A tryptophan, the only one in the target sequence, sits on a strand at the site studied here. The target is methylmalonyl-CoA/ethylmalonyl-CoA epimerase, or one domain of it, and the binder is a 76-residue miniprotein.

Target sequence: MSGTALLRLHHVGYAVKTIEPMAEAYVQRYGYELSTGIIHDQLQTAFVQFLKLAEDSAYLEFVAPDGQGSTLTTAARKSGGLNHLCYTVGPLEETIAALGEGGMRLISEPKAAVAFNGRRICWLVGDDPLPIELVERRNDNDRCEPGL

Starting binder: MELSLEEILEEAEEDARDLREALRRHKENGKSIEDLLQKAIYDFGVTDIHPEGDDTFTVVFRNGDHTFTFTIDLDR

Predicted structure:
């Protein structure tokens, strides 16, 4: 009821080999708008770019390996695909605890994220098909708009 | 449609090499290897990882009825 009732889908993470040509293709094919430039998140070993259809509330996030030893190299080699789901949350620690009682496991302490103007993010895993990212809202109306 | 045993092994070997490079990079950058290992099933398709000592890991890949086990040694 409490923390988990306040989840809002923020983005679908989609692994690609190289962002620019795929982002251009999505703009042309489906009418996506580029919400950010390409952002280098070195801590995540990734280049990322956010796209959104005008009427959608959630983003598509392309992620690509930033070089040798990136955690995304296997996905890129295997033609990419769905990588993760991200939700915005209000009370981060309460949400982590509630998800933990439901069988999810926090894999690292929350940390400030370059793509979210310093909002804290964290990752949880469990028996879900995809890993889950949480990003902390600063207030009830915060959409956690990405960008530098 | 269906991969041969040799093709399945080659994929597991490539996945193991990708994991080894990611582990090496984490170690070189002073980052927590344990964080990487917890997500490795999603990032690299690993079924199981067992630390054997400093910088040595046994990794297991399962594909259907096939199980492939590799040793990753970051010092070698």

All structures and outcomes here come from computation, and none has been measured in an experiment. Each mutant carries several swaps in the binder and is compared with the parent, the best design up to that point. Residues belong to the binder unless marked as the target's.

## Mutant 1

Swapping Asp15 to Glu and Lys39 to Arg is predicted to leave binding about the same. On helix 1, Glu15 keeps the salt bridge to target Lys78, but trades the one to Arg77 for packing against Thr74. On helix 2, Arg39 still lies against target Ile107 and Pro131, though it leaves Trp123. The parent is unchanged.

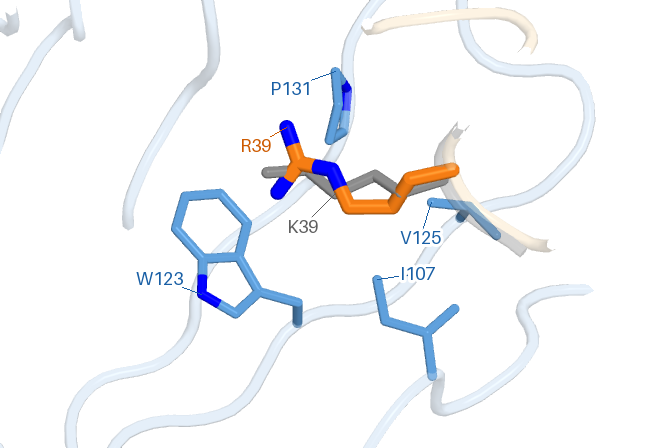
Lys39 to Arg beside target Ile107, Trp123 and Pro131, with the old side chain gray, the new one orange and target residues blue. These views use one predicted model apiece and draw its polar contacts as dashes; the text goes by what most predictions agree on, which may be fewer bonds.

## Mutant 2

Arg25 to His with Tyr42 to Trp is expected to hurt badly, and no reliable complex emerges. In the parent, Arg25 on helix 1 forms a salt bridge with target Asp66, hydrogen-bonds to the Gln68 backbone and packs against Thr45 and Gly69. Tyr42 on helix 2 rests among target Val125, Pro129, Leu130 and Pro131, bonding to the backbone of Gly126 and Asp128. Histidine lacks arginine's reach and tryptophan lacks tyrosine's hydroxyl, so either could be responsible.

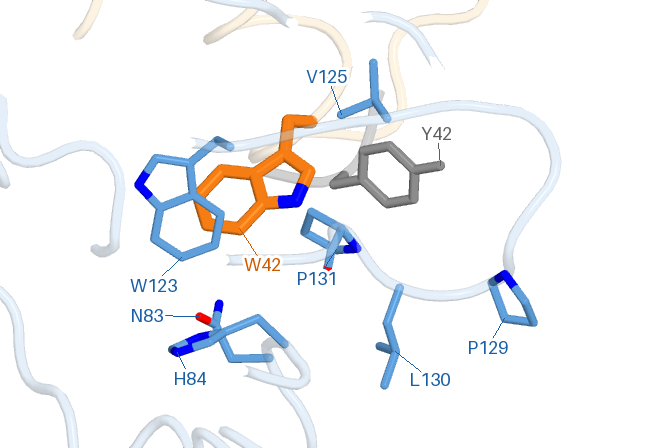
Tyr42 to Trp, overlaid on the parent's pose, near target Val125, Pro129, Leu130 and Pro131.

## Mutant 3

Together, Glu21 to Asp and Lys31 to Arg are predicted to strengthen binding. The shorter Asp21 on helix 1 gives up a hydrogen bond to target Gln68. In the loop between the helices, Arg31 keeps the bond to the backbone of target Leu43 and now packs against that residue, while Leu36 gains contact with target Thr71. The added packing may explain the gain, and this mutant becomes the parent.

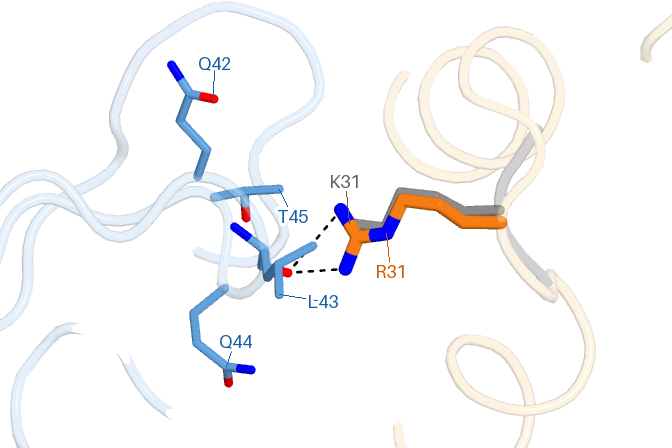
Lys31 to Arg beside target Gln42, Leu43 and Thr45.

## Mutant 4

Changing Arg25 to Ser and Asp43 to Gly is computed to be strongly unfavorable, leaving the binder without a dependable pose. Serine is too short to reach target Asp66 as arginine does. Asp43 only grazes the target, but glycine there could loosen helix 2.

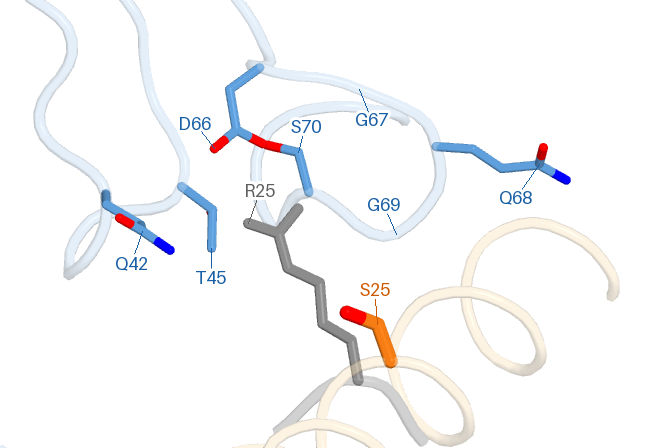
Arg25 to Ser near target Thr45, Asp66, Gln68 and Gly69.

## Mutant 5

Three helix 1 swaps, Glu14 to Leu, Asp15 to Ser and Ala22 to Met, are predicted to weaken binding greatly. Positions 14 and 15 lose their salt bridges to target Arg77 and Lys78, although both still touch Arg77 and Glu11 takes up the charge pairing. Met22 presses against target Gly69 and Thr71, while Asp35, Leu36 and Lys39 lose packing contacts. Its bulk may be displacing the binder.

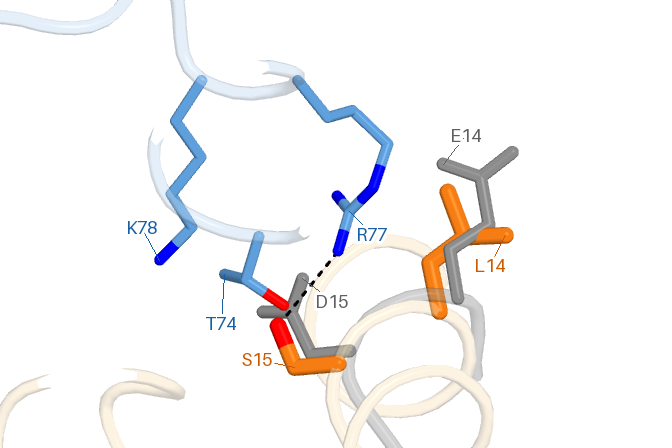
Glu14 to Leu and Asp15 to Ser beside target Thr74, Arg77 and Lys78.

## Mutant 6

Arg25 to Gln plus Lys39 to Tyr is expected to hurt severely, and the binder's placement becomes uncertain. Glutamine can donate hydrogen bonds but has no charge to pair with target Asp66. A rigid ring may also fit poorly where Lys39 lies along target Ile107 and Pro131.

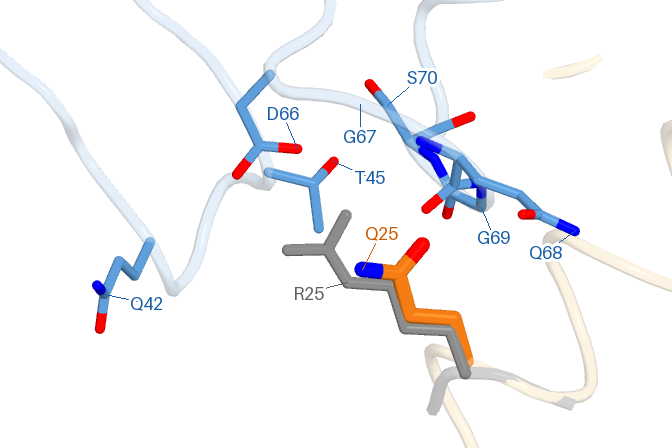
Arg25 to Gln, overlaid on the parent's pose, near target Thr45, Asp66 and Gln68.

## Mutant 7

With Asp15 to Asn and Arg31 to Ser, predicted binding hardly moves. Asn15 replaces its salt bridges with a hydrogen bond to target Arg77, and Glu11 pairs with target Lys78, perhaps compensating. Ser31 loses hold of target Leu43, which suggests that this contact is dispensable here. The parent stays.

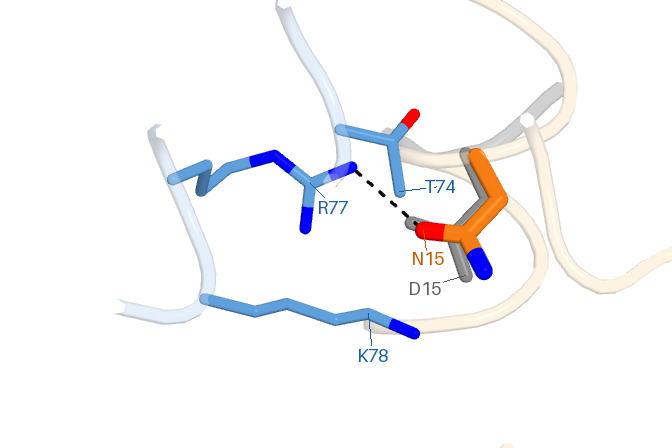
Asp15 to Asn beside target Thr74, Arg77 and Lys78.

## Mutant 8

The pairing of Ala22 to Asp with Gln38 to His is computed to be highly unfavorable and yields no trustworthy pose. Both original residues touch the target only lightly, Ala22 near Gly69 to Thr71 and Gln38, on helix 2, near Arg105 to Ile107. Lost contacts therefore explain little, though burying a charge at position 22 could be costly.

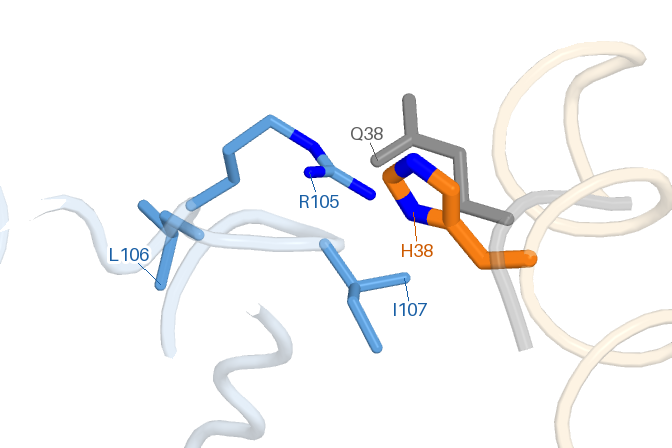
Gln38 to His, overlaid on the parent's pose, near target Arg105, Leu106 and Ile107.

## Mutant 9

Glu14 to Leu, this time with Ile49 to Val, is expected to help. Leu14 gives up the salt bridge but still packs against target Arg77, and its backbone accepts a hydrogen bond from that residue. Leucine may suit the hydrocarbon stem of arginine. Val49, on a strand, makes no lasting target contact, and Leu36 leaves target Thr71, so the source of the gain is unclear. Both swaps pass into the new parent.

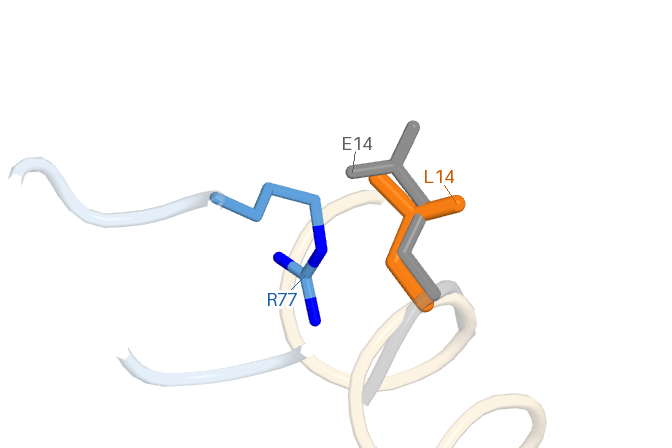
Glu14 to Leu beside target Arg77.

## Mutant 10

Replacing Arg25 with Asn and Arg31 with Glu is predicted to weaken binding sharply. Asn25 keeps only the packing against target Gly69, and Glu31 scarcely reaches target Leu43. Since mutant 7 tolerates losing the Leu43 contact, position 25 is the likelier cause, though the new negative charge may contribute.

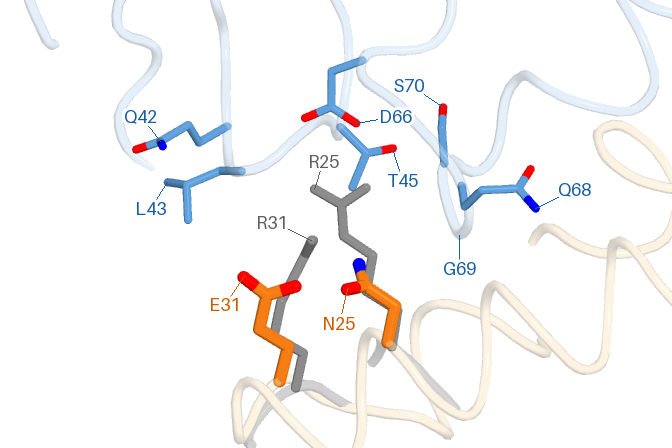
Arg25 to Asn and Arg31 to Glu near target Leu43, Asp66, Gln68 and Gly69.

## Mutant 11

On helix 2, Gln38 to Trp and Tyr42 to Val are computed to be very unfavorable, with no convincing complex. Valine can neither span the nonpolar patch from target Val125 to Pro131 nor supply tyrosine's hydrogen bonds. Tryptophan may also crowd target Ile107, where Gln38 packs.

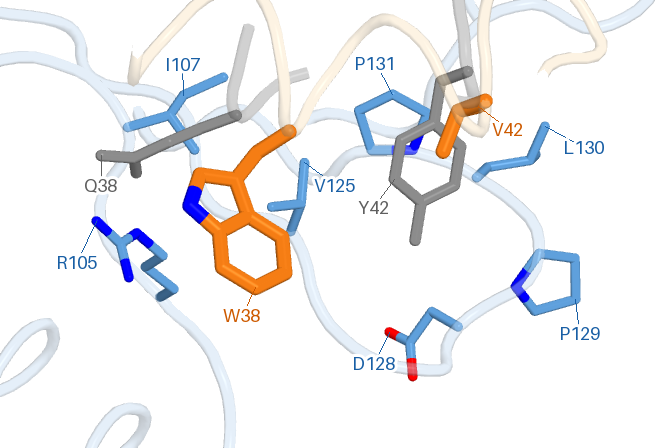
Gln38 to Trp and Tyr42 to Val near target Ile107, Val125, Pro129 and Pro131.

## Mutant 12

Asp35 to Asn and Phe44 to Leu, both on helix 2, are expected to hurt considerably. Asn35 bonds to the backbone of target Ile107 but leaves Ser108, and Leu44 packs against target Thr74 where the phenyl ring met Thr71. Leu14, Arg31 and Lys39 also lose contacts, suggesting that the whole binder settles differently.

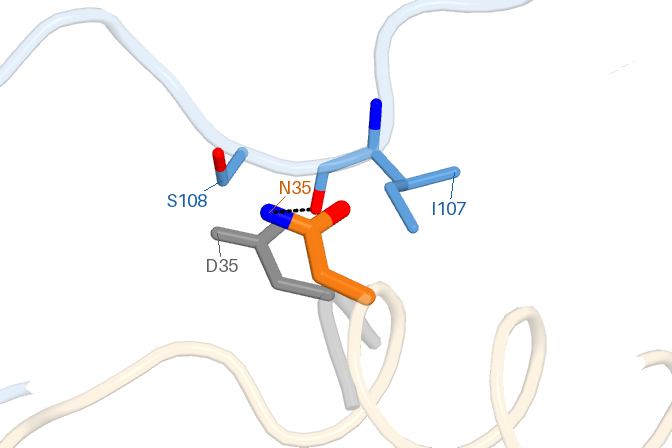
Asp35 to Asn beside target Ile107 and Ser108.

## Mutant 13

Swapping Asp21 to Tyr and Asp43 to Glu is predicted to weaken binding substantially. Both residues make more contact than before: Tyr21 packs against target Gln68, and Glu43 hydrogen-bonds to target Asn83. These contacts do not account for the loss.

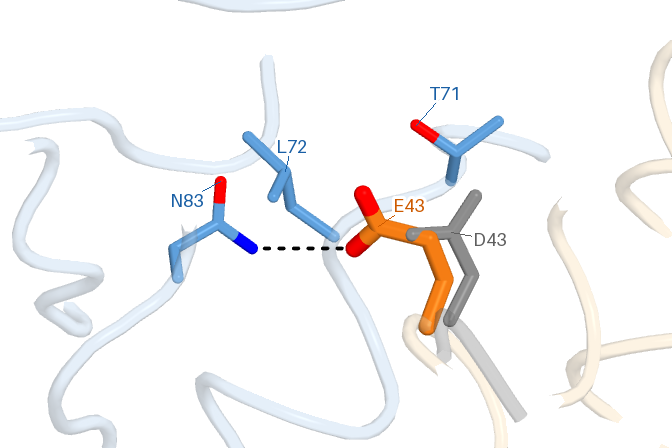
Asp43 to Glu near target Thr71, Leu72 and Asn83.

## Mutant 14

Asp21 to His combined with Phe44 to Thr is computed to be markedly unfavorable. His21 packs and hydrogen-bonds with target Gln68, and Leu36 regains target Thr71, but Lys39 loses target Pro131. Like leucine before it, Thr44 shifts from target Thr71 to Thr74, hinting that the aromatic ring helps seat helix 2.

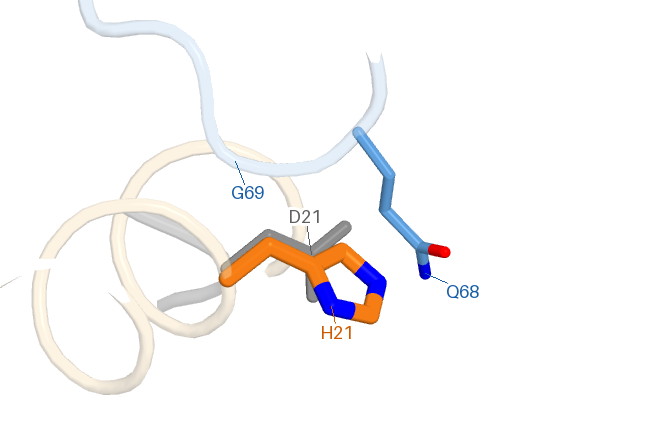
Asp21 to His beside target Gln68 and Gly69.

## Mutant 15

His26 to Phe, Asp35 to Glu and Ile41 to Pro are jointly predicted to strengthen binding. Phe26 on helix 1 packs against target Thr71, which histidine only brushed. The longer Glu35 leaves target Ile107, keeps Ser108 and reaches Lys111 for a salt bridge. Pro41 on helix 2 has no stable target contact, and Lys39 loses its packing on target Trp123. The new ring contact and charge pair are plausible causes, and all three swaps enter the parent.

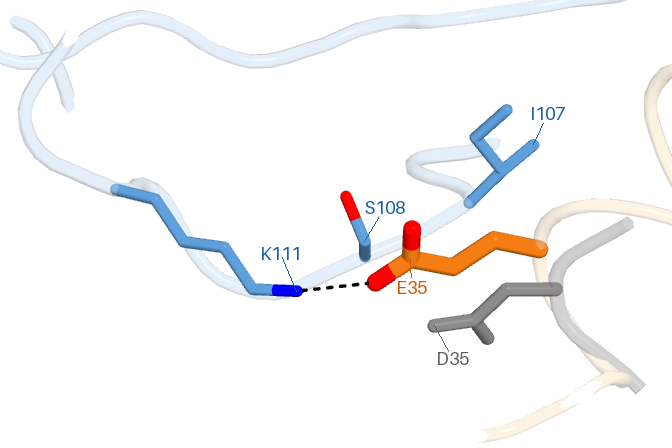
Asp35 to Glu near target Ile107, Ser108 and Lys111.

## Mutant 16

The combination of Ala22 to Val, Arg31 to Tyr and Glu35 to Ser is expected to hurt. Tyr31 packs against target Leu43 without the hydrogen bond, and Ser35 exchanges its contacts with target Ser108 and Lys111 for a bond to the Ile107 backbone. Val22 moves against target Gly69 and Thr71 while Phe44 loses Thr71, again suggesting crowding at position 22.

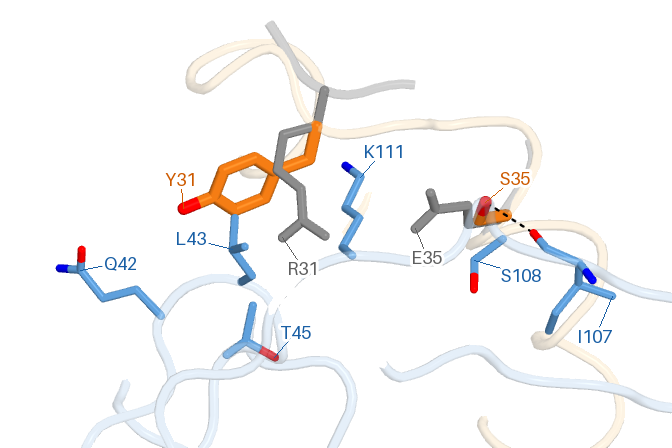
Arg31 to Tyr and Glu35 to Ser near target Leu43, Ile107, Ser108 and Lys111.

## Mutant 17

Gln38 to Arg with Lys39 to Met is computed to be roughly neutral, so the parent is retained. Arg38 still packs against target Ile107 and bonds to its backbone instead of to Arg105, and Asp43 gains contact with target Thr71. Met39 covers target Ile107 and Pro131 as lysine does, implying that the chain matters more than the charge.

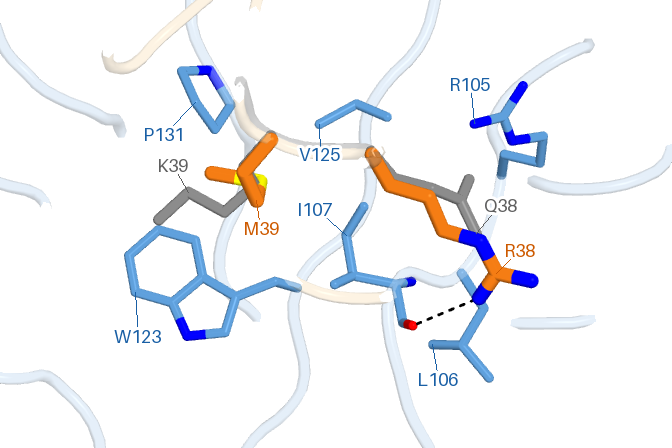
Gln38 to Arg and Lys39 to Met near target Arg105, Ile107 and Pro131.

## Mutant 18

Arg20 to Lys alongside Lys39 to Met is expected to make little difference. Position 20 on helix 1 has no persistent target contact in either form. Met39 again preserves the packing on target Ile107 and Pro131, while Glu35 slips off target Ser108. Neither swap is kept.

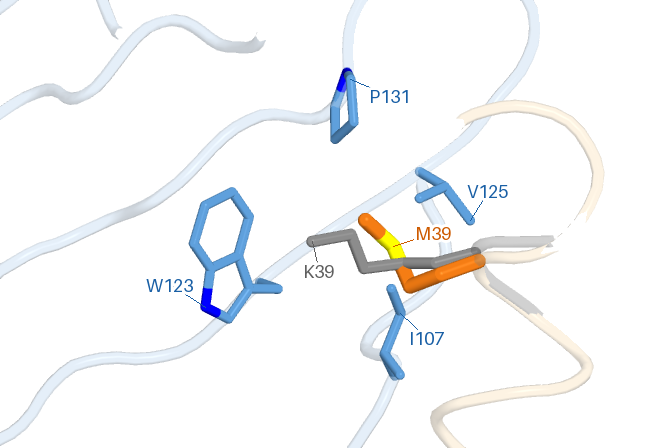
Lys39 to Met near target Ile107, Trp123 and Pro131.

## The best design

Mutant 15, which also inherits the swaps of mutants 3 and 9, is the best overall. Its interface is modelled with confidence, and it is predicted to bind far more strongly than the starting design.

Final binder: MELSLEEILEEAELDARDLRDALRRFKENGRSIEELLQKAPYDFGVTDVHPEGDDTFTVVFRNGDHTFTFTIDLDR

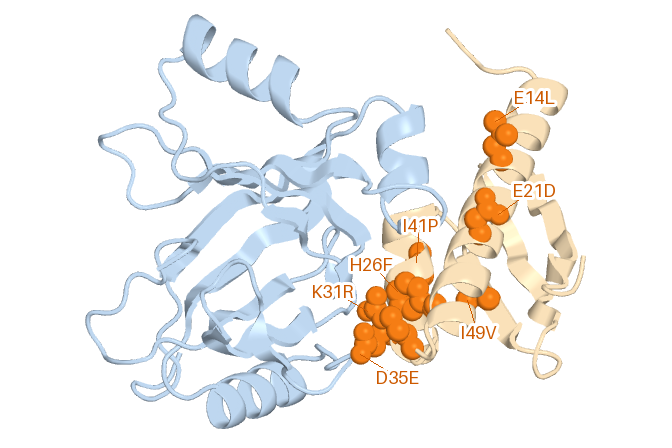
The final complex, with the target pale blue, the binder pale orange and side chains that differ from the start as orange spheres.

## What the target wants

Because no swap is tested alone, these preferences are inferences. The predictions most consistently favor Arg25, long and positive, reaching target Asp66 and the Gln68 backbone. They also favor Tyr42, whose ring and hydroxyl suit the target stretch from Val125 to Pro131, and phenylalanines at 26 and 44 against target Thr71.

Acidic residues at 11, 15 and 18 meet target Arg77 and Lys78, although position 15 can be asparagine and position 14 can be leucine. Glu35 supplies the reach to target Lys111. Arg31 grips target Leu43 but appears replaceable. Near target Ile107, flexible chains are tolerated: glutamine or arginine at 38, and lysine, arginine or methionine at 39.

The predictions argue against replacing Arg25, Tyr42 or Phe44, and against anything larger than alanine at 22. Rings at 21, 38 or 39 and swaps of Asp43 appear only in much poorer mutants, though their companion swaps may bear the blame.